# An antibody Fv against a Peptococcaceae cupin domain protein

The site on this cupin domain protein from Peptococcaceae poses a problem of mixed chemistry. A short helix places acidic and hydroxyl-bearing side chains beside nonpolar ones, and the neighbouring loops are rich in histidine. An antibody must cover the greasy patches while leaving the polar groups with partners. Nothing was tested at the bench: all structures and effects on binding are model predictions.

Target sequence: MIRLIRYIDDIPPAIKSEARTSRLVLSGSDVRCTVLVTDLGANGGRNSLHGHTVDEIIHIVTGKGYAKVGNETVNIKDGSVLYVKANVIHQQVNEASEPMRMFCVFVPSLSDSELATIFTTHHENEGGNK

Starting Fv: VH: QVQLVQSGAEVKKPGSSVKVSCKASGYTFFISAHHWVRQAPGQGLEWMGVIIPLNFYIDYNQRFKGRVTITADESTSTAYMELSSLRSEDTAVYYCARGDLKRDIIDYWGQGTLVTVSS VL: DIVMTQTPLSLSVTPGQPASISCRSSRSIQLYFGFTLLHWYLQKPGQSPQLLIYKVSNRFIGVPDRFSGSGSGTDFTLKISRVEAEDVGVYYCSQQYLLRVTFGQGTKLEIK

This is the structural model for those sequences.
């Protein structure tokens, strides 16, 4: 049974490093979206450049920095909301001295393969989430 | 129509390298997973690794660590697998295969490339 | 490391009769959404592998309904209700875990 009320910090991270902590908040075959909460470390914490086969909505709960979305770079701060369409390469970078918290909604739900690419260590040809 | 066309058979000497290509058509190369699997004569299937261009993801079977390199060229819709320091036991048919990220399946395979390693 | 063990390794069947192939995983793998990424492939003589069954029990497009898959935990089964001559080849189970793939050793199906 899905609980109606959750506290994000009680959810064990699926991945945790100095640069990035990500929590799988909402998933399952009985829901139509995936929800992640990702914290980017202070002073340059970042996601790798990446994309997803579904749309993503990103709410910057706290933080300051920039996002690359396709060919554009935009400043982001507390309260920013990004809409990233399927297959668009993007990245967020935290420039603040405190962690950046991102509330991420994927519509429709991500597959297990795509969740694996988010929550596992992988080899990259460029600097990113390591 | 999904199609994966691999480069032709090769004969190699021990200690050399081989690079097999896999040209994809009929689907979007960038958003797919590109797997490599080999099959030694009379043997079963052995997964070698995967590349996913959309999220810059690469992973390898640890049995090949240090000897296999998988790359992708989106401009030509071509995946490559290079195996170095070849040994006679690397004689096999090498397959590329498409992974559908949305359905979590490997659904279409190339025709295979025979690599023969002999002195 | 996950090991996938198939039984039997070889199978001779009279046309029209049923066939059953077992696949056992060395350990149960629980994925992010609870799906089991256990698949079955057929490699016909001289051909590349082709997908038959995905996620335990789902038939891939164009696969006849005489093929069915079942199982849970560590034990999975592929059944052919009525074997036909075109079913000859080697059957492989596979498991995908965090995008890494492990195959069973294969089961050769022949017509008696």
């Amino acid at each position: 049974m899905i609980r109606l009320i959750r506290y994000i910090d009680d959810i064990p991270p699926a991945i945790k490093s100095e640069a990035r902590t990500s929590r799988l908040v909402l998933s399952g075959s009985d829901v139509r979206c995936t929800v992640l909460v990702t914290d980017l470390g202070a002073n340059g914490g970042r996601n790798s450049l990446h994309g997803h086969t579904v749309d993503e909505i990103i709410h910057i709960v706290t933080g300051k920095g920039y996002a690359k979305v396709g060919n554009e770079t935009v400043n982001i701060k507390d309260g920013s909301v990004l809409y990233v369409k399927a297959n668009v390469i993007h990245q967020q970078v935290n420039e603040a001295s405190e962690p950046m918290r991102m509330f991420c909604v994927f519509v429709p739900s991500l597959s297990d393969s795509e969740l694996a690419t988010i929550f596992t260590t992988h080899h990259e040809n460029e600097g990113g989430n390591k | 129509q999904v199609q994966l066309v691999q480069s032709g058979a090769e004969v190699k000497k021990p200690g050399s390298s081989v690079k097999v290509s896999c040209k994809a058509s009929g689907y979007t190369f960038f958003i797919s997973a590109h797997h490599w699997v080999r099959q030694a004569p009379g043997q079963g299937l052995e997964w070698m690794g995967v590349i996913i261009p959309l999220n810059f993801y690469i992973d390898y079977n640890q049995r090949f660590k240090g000897r296999v390199t998988i790359t992708a060229d989106e401009s030509t819709s071509t995946a490559y697998m290079e195996l170095s320091s070849l040994r006679s036991e690397d004689t096999a048919v090498y397959y590329c295969a498409r992974g559908d990220l949305k359905r979590d399946i490997i659904d279409y395979w190339g025709q295979g490339t025979l690599v023969t390693v002999s002195s | 490391d996950i090991v996938m063990t198939q039984t039997p390794l070889s199978l001779s069947v009279t046309p029209g009769q049923p066939a059953s192939i077992s696949c056992r995983s060395s350990r149960s793998i629980q994925l992010y959404f609870g799906f089991t990424l256990l698949h079955w492939y057929l490699q016909k003589p001289g051909q590349s592998p082709q997908l038959l069954i995905y996620k335990v029990s789902n038939r891939f497009i164009g696969v006849p309904d005489r093929f069915s898959g079942s199982g849970s935990g560590t034990d999975f089964t592929l059944k052919i209700s009525r074997v036909e001559a075109e079913d000859v080849g080697v059957y492989y189970c596979s498991q995908q875990y965090l995008l890494r793939v492990t195959f069973g050793q294969g089961t050769k199906l022949e017509i008696k």

Numbering is sequential along each chain. Each mutant was built on the current lead, initially the starting Fv, and compared with it.

## CDR-H2 and CDR-L1

Heavy-chain p.Asn55Gly + light-chain p.Leu37Phe was predicted to bind worse. Asn55 had rested against target His50 and Thr117 and hydrogen-bonded to the latter, whereas glycine only grazed the surface. Phe37 leaned more firmly on target Asp112 than leucine had. The missing side chain at 55 may have been costly, but the edits were not separated.

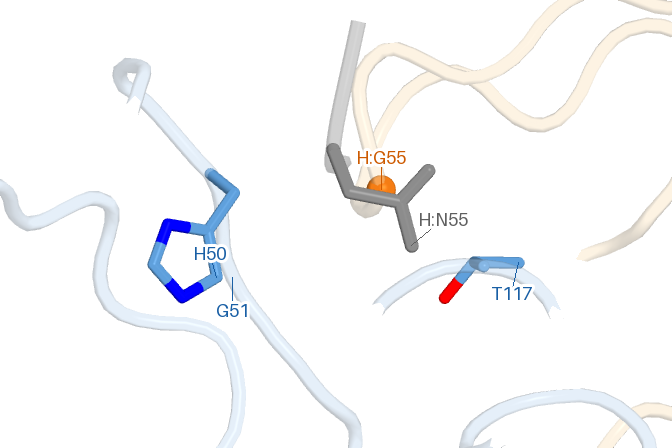
Heavy-chain p.Asn55Gly near target His50, Gly51 and Thr117, with the old side chain gray, the new orange and the target blue. Only one of the repeated predictions is pictured each time, with dashes for its possible hydrogen bonds; the description keeps to bonds found in a majority of the models.

With light-chain p.Leu37Val alone, the modelled interface deteriorated. Leucine had just reached target Asp112, while the shorter valine made no lasting contact, and heavy-chain Tyr57 lost its hold on target His122. Reach may have mattered even at this marginal position.

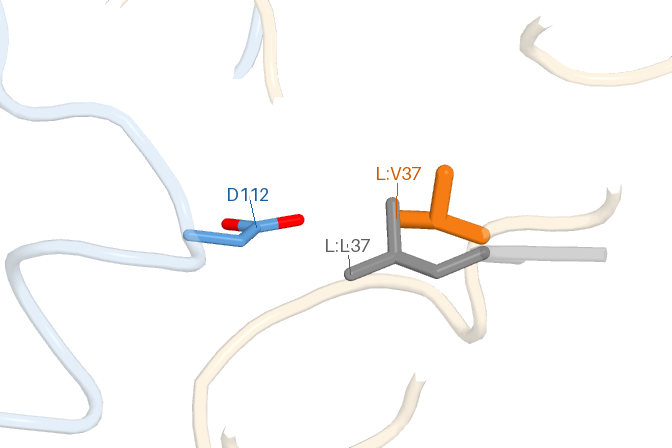
Light-chain p.Leu37Val beside target Asp112.

## The heavy-chain loops and their light-chain neighbours

Heavy-chain p.Asp104Ser + light-chain p.Leu99Ile was expected to be a much weaker binder, and no reliable pose emerged. Asp104 had hydrogen-bonded to target Ser111 and Ser113 and to the backbone of Asp112 and Ser113; Leu99 had lain against Ser113 and Ala116. A carboxylate suits the exposed backbone amides at the start of a helix, so its removal is a plausible, though not isolated, cause.

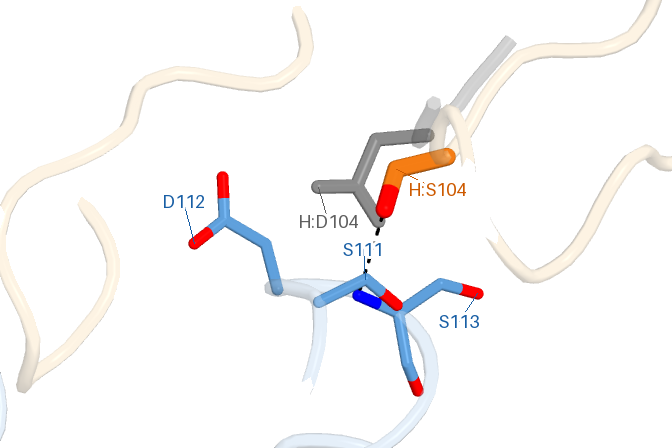
Heavy-chain p.Asp104Ser at target Ser111, Asp112 and Ser113.

Heavy-chain p.Ile31Asn + p.Lys102Arg improved the modelled interface and became the current lead. In CDR-H1, Asn31 turned a nonpolar contact with target Asn87 into a hydrogen bond. In CDR-H3, lysine had simply lain against target Thr53; arginine also reached Val54, hydrogen-bonded to the Ser109 backbone and formed a salt bridge with Glu114. Both edits supplied polar partners, and either could explain the gain.

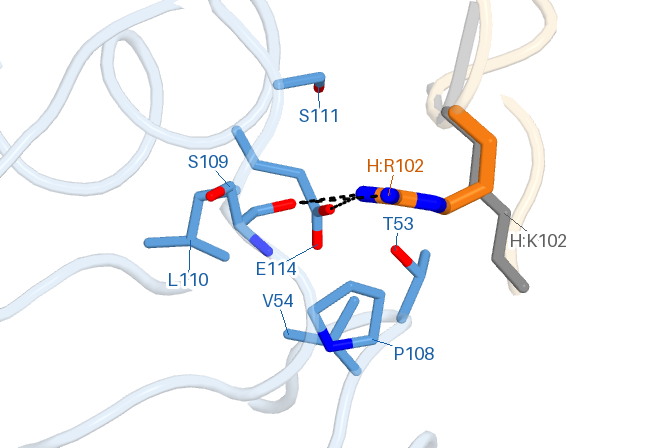
Heavy-chain p.Lys102Arg among target Thr53, Val54, Ser109 and Glu114.

Weaker binding was predicted for heavy-chain p.Phe56Ala + light-chain p.Phe35Ile. Phe56 had covered target Leu49 and Ile89, a nonpolar patch that alanine abandoned. Ile35 lost the ring's contact with target Ser29. Reduced surface coverage at either place could account for the result.

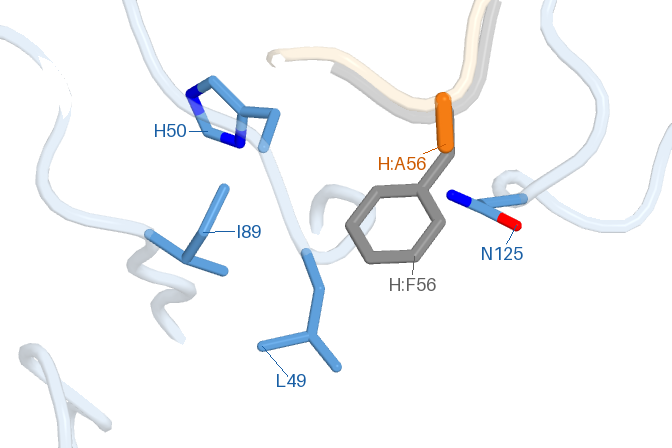
Heavy-chain p.Phe56Ala near target Leu49 and Ile89.

Light-chain p.Leu98Gly + p.Leu99Glu, in CDR-L3, was expected to hurt severely. Both leucines had sat against target Ala116, with Leu99 also meeting Ser113. Gly98 scarcely reached the helix, and Glu99 traded its packing for a hydrogen bond to Ser113. That bond apparently could not offset the lost nonpolar cover, and the new charge near an acidic helix may have added a penalty.

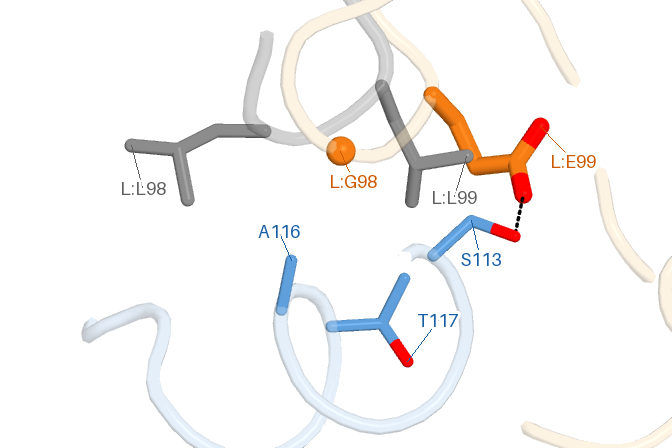
Light-chain p.Leu98Gly + p.Leu99Glu facing target Ser113, Ala116 and Thr117.

## The CDR-L1 and CDR-H2 flanks

Light-chain p.Tyr32Phe left predicted binding essentially unchanged and was not kept. Tyrosine had touched target Leu24, while phenylalanine found no stable partner. Neighbouring light-chain Phe33 took up the Leu24 contact, perhaps compensating.

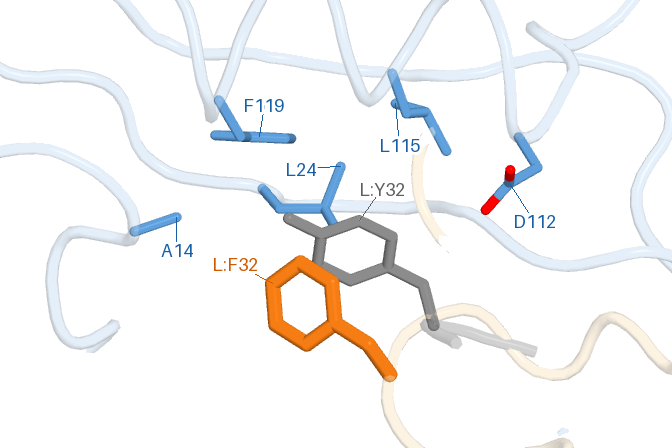
Light-chain p.Tyr32Phe near target Ala14, Leu24 and Leu115.

The mutant heavy-chain p.Tyr57Asn + light-chain p.Leu31Ile was predicted to bind worse. Tyr57 had spanned target Thr117 and His123, but asparagine retained only Thr117. Ile31, branched closer to the backbone than leucine, lost contact with target Asp112. New contacts from heavy-chain Asn55 and light-chain Leu99 apparently did not make up the difference.

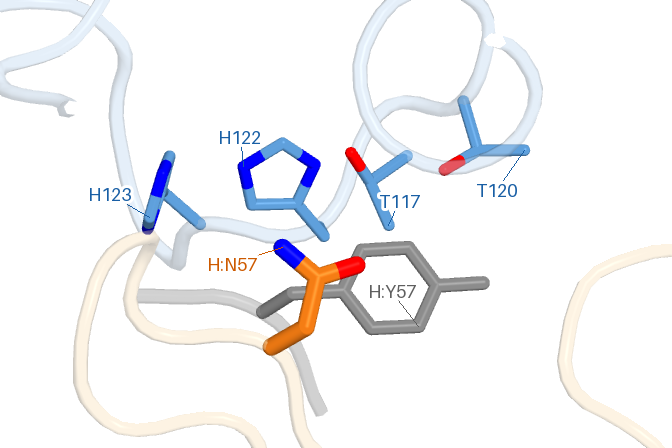
Heavy-chain p.Tyr57Asn beside target Thr117, His122 and His123.

A far weaker binder was expected from heavy-chain p.Phe56Trp + p.Asp104Asn, which could not be placed with confidence. Tryptophan may have been too bulky for the target's Leu49 and Ile89 patch. Asparagine, although close to aspartate in size, lacks its charge and swaps an acceptor for a donor, which could have disrupted the bonds around target Ser113. Neither edit was examined alone.

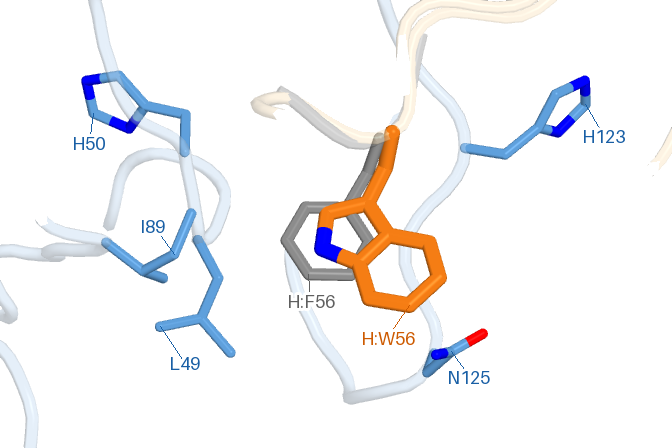
Heavy-chain p.Phe56Trp near target Leu49, His50 and Ile89.

Heavy-chain p.Asp59Glu was expected neither to help nor to hurt, and the current lead stood. The longer acid lost aspartate's contact with target His122, suggesting that this contact contributed little.

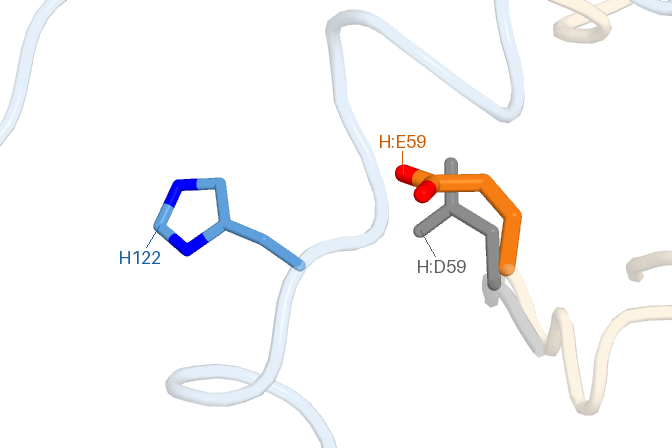
Heavy-chain p.Asp59Glu beside target His122.

Light-chain p.Leu31Thr was predicted to bind better and was carried forward. Leucine had offered target Asp112 only a hydrocarbon surface; threonine kept the contact and added a hydrogen bond. The close approach of like charges between heavy-chain Asp104 and target Asp112 also disappeared. Since the similarly branched isoleucine had lost this contact, the hydroxyl probably mattered more than the shape.

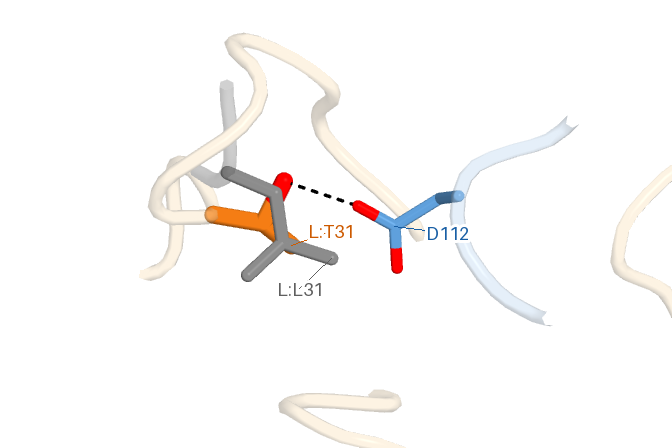
Light-chain p.Leu31Thr at target Asp112.

The modelled interface was about equally good with light-chain p.Phe33Gln, which was not adopted. Phenylalanine had nestled among target Leu24, Leu115, Ala116 and Phe119. Glutamine kept Leu115 and hydrogen-bonded to Thr34 and the Leu110 backbone, while its own backbone paired with that of Ser29. Light-chain Tyr32 picked up target Phe119 and light-chain Leu98 picked up Ala116, so polar bonds and redistributed packing seem to have balanced the lost ring.

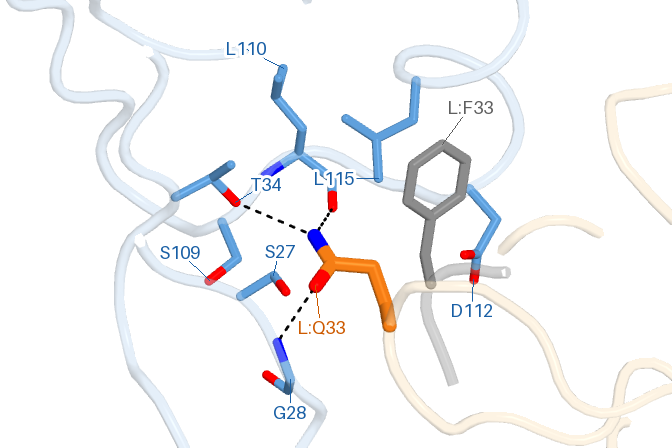
Light-chain p.Phe33Gln near target Thr34, Leu110 and Leu115, with the old binder overlaid on the new pose.

Heavy-chain p.Tyr57Phe made no appreciable difference to predicted binding and was set aside. The ring stayed on target Thr117 but lost Thr120, implying that the hydroxyl was dispensable.

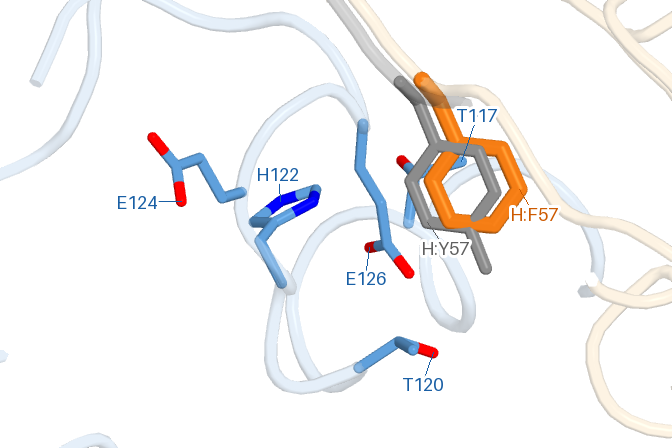
Heavy-chain p.Tyr57Phe near target Thr117, Thr120 and His122.

Heavy-chain p.Asn55Ser was expected to help, and this mutant became the current lead. Serine gave up the hydrogen bond to target Thr117 but stayed in contact with it, unlike the earlier glycine. Elsewhere, heavy-chain Leu101 gained contact with target Glu114, and light-chain Phe35 with Gly28 and Ser29. The local contacts do not explain the gain; a smaller side chain may have let the Fv settle more closely.

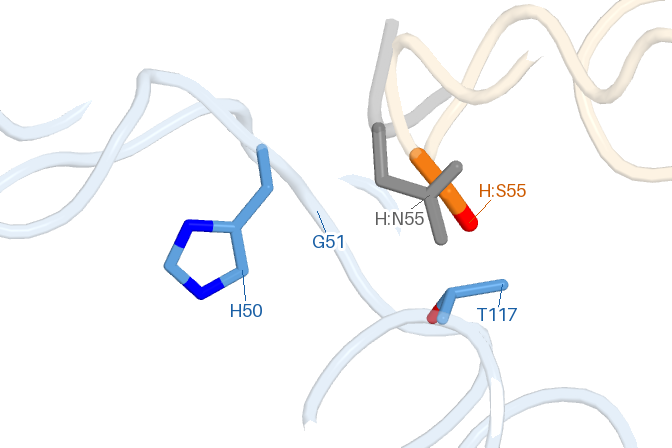
Heavy-chain p.Asn55Ser beside target His50, Gly51 and Thr117.

Light-chain p.Tyr32Phe, made on this newer background, again left predicted binding about level and was not retained. Either ring lay against target Ala14, suggesting little role for the hydroxyl.

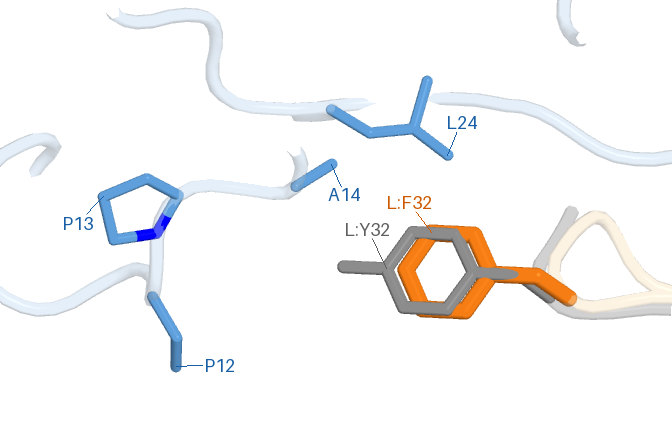
Light-chain p.Tyr32Phe near target Pro13, Ala14 and Leu24.

## The assembled interface

The best design carried heavy-chain p.Ile31Asn + p.Asn55Ser + p.Lys102Arg and light-chain p.Leu31Thr. It was predicted, with a confident pose, to bind far better than the starting Fv.

Its sequence: VH: QVQLVQSGAEVKKPGSSVKVSCKASGYTFFNSAHHWVRQAPGQGLEWMGVIIPLSFYIDYNQRFKGRVTITADESTSTAYMELSSLRSEDTAVYYCARGDLRRDIIDYWGQGTLVTVSS VL: DIVMTQTPLSLSVTPGQPASISCRSSRSIQTYFGFTLLHWYLQKPGQSPQLLIYKVSNRFIGVPDRFSGSGSGTDFTLKISRVEAEDVGVYYCSQQYLLRVTFGQGTKLEIK

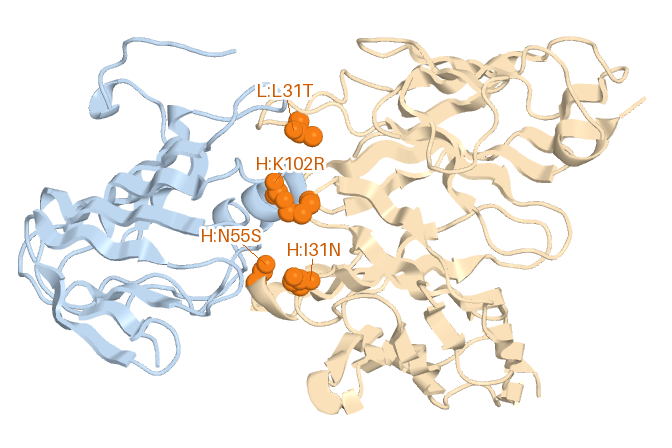
The whole final complex, with the target pale blue, the Fv pale orange and side chains that differ from the start as orange spheres.

## What the target asks of a binder

The predictions favored polar partners around target residues 109 to 114: aspartate at heavy-chain 104 for the start of the helix, threonine at light-chain 31 for Asp112, and arginine at heavy-chain 102 for Glu114 and Ser109. The arginine shared its credit with asparagine at heavy-chain 31, facing target Asn87. Heavy-chain Leu54 and Leu101, never varied, added backbone hydrogen bonds to target Gly51 and Ser111.

Around this core, the favored designs kept phenylalanine at heavy-chain 56 over target Leu49 and Ile89, and leucines at light-chain 98 and 99 beside the helix. Target Thr117 was best met by serine at heavy-chain 55, with either tyrosine or phenylalanine at 57. Light-chain 32 and 33 and heavy-chain 59 tolerated the substitutions tried.

The models argued against shortening light-chain Leu37 and, on evidence from paired edits only, against replacing heavy-chain Asp104, resizing heavy-chain Phe56, or putting glycine and glutamate in place of the CDR-L3 leucines.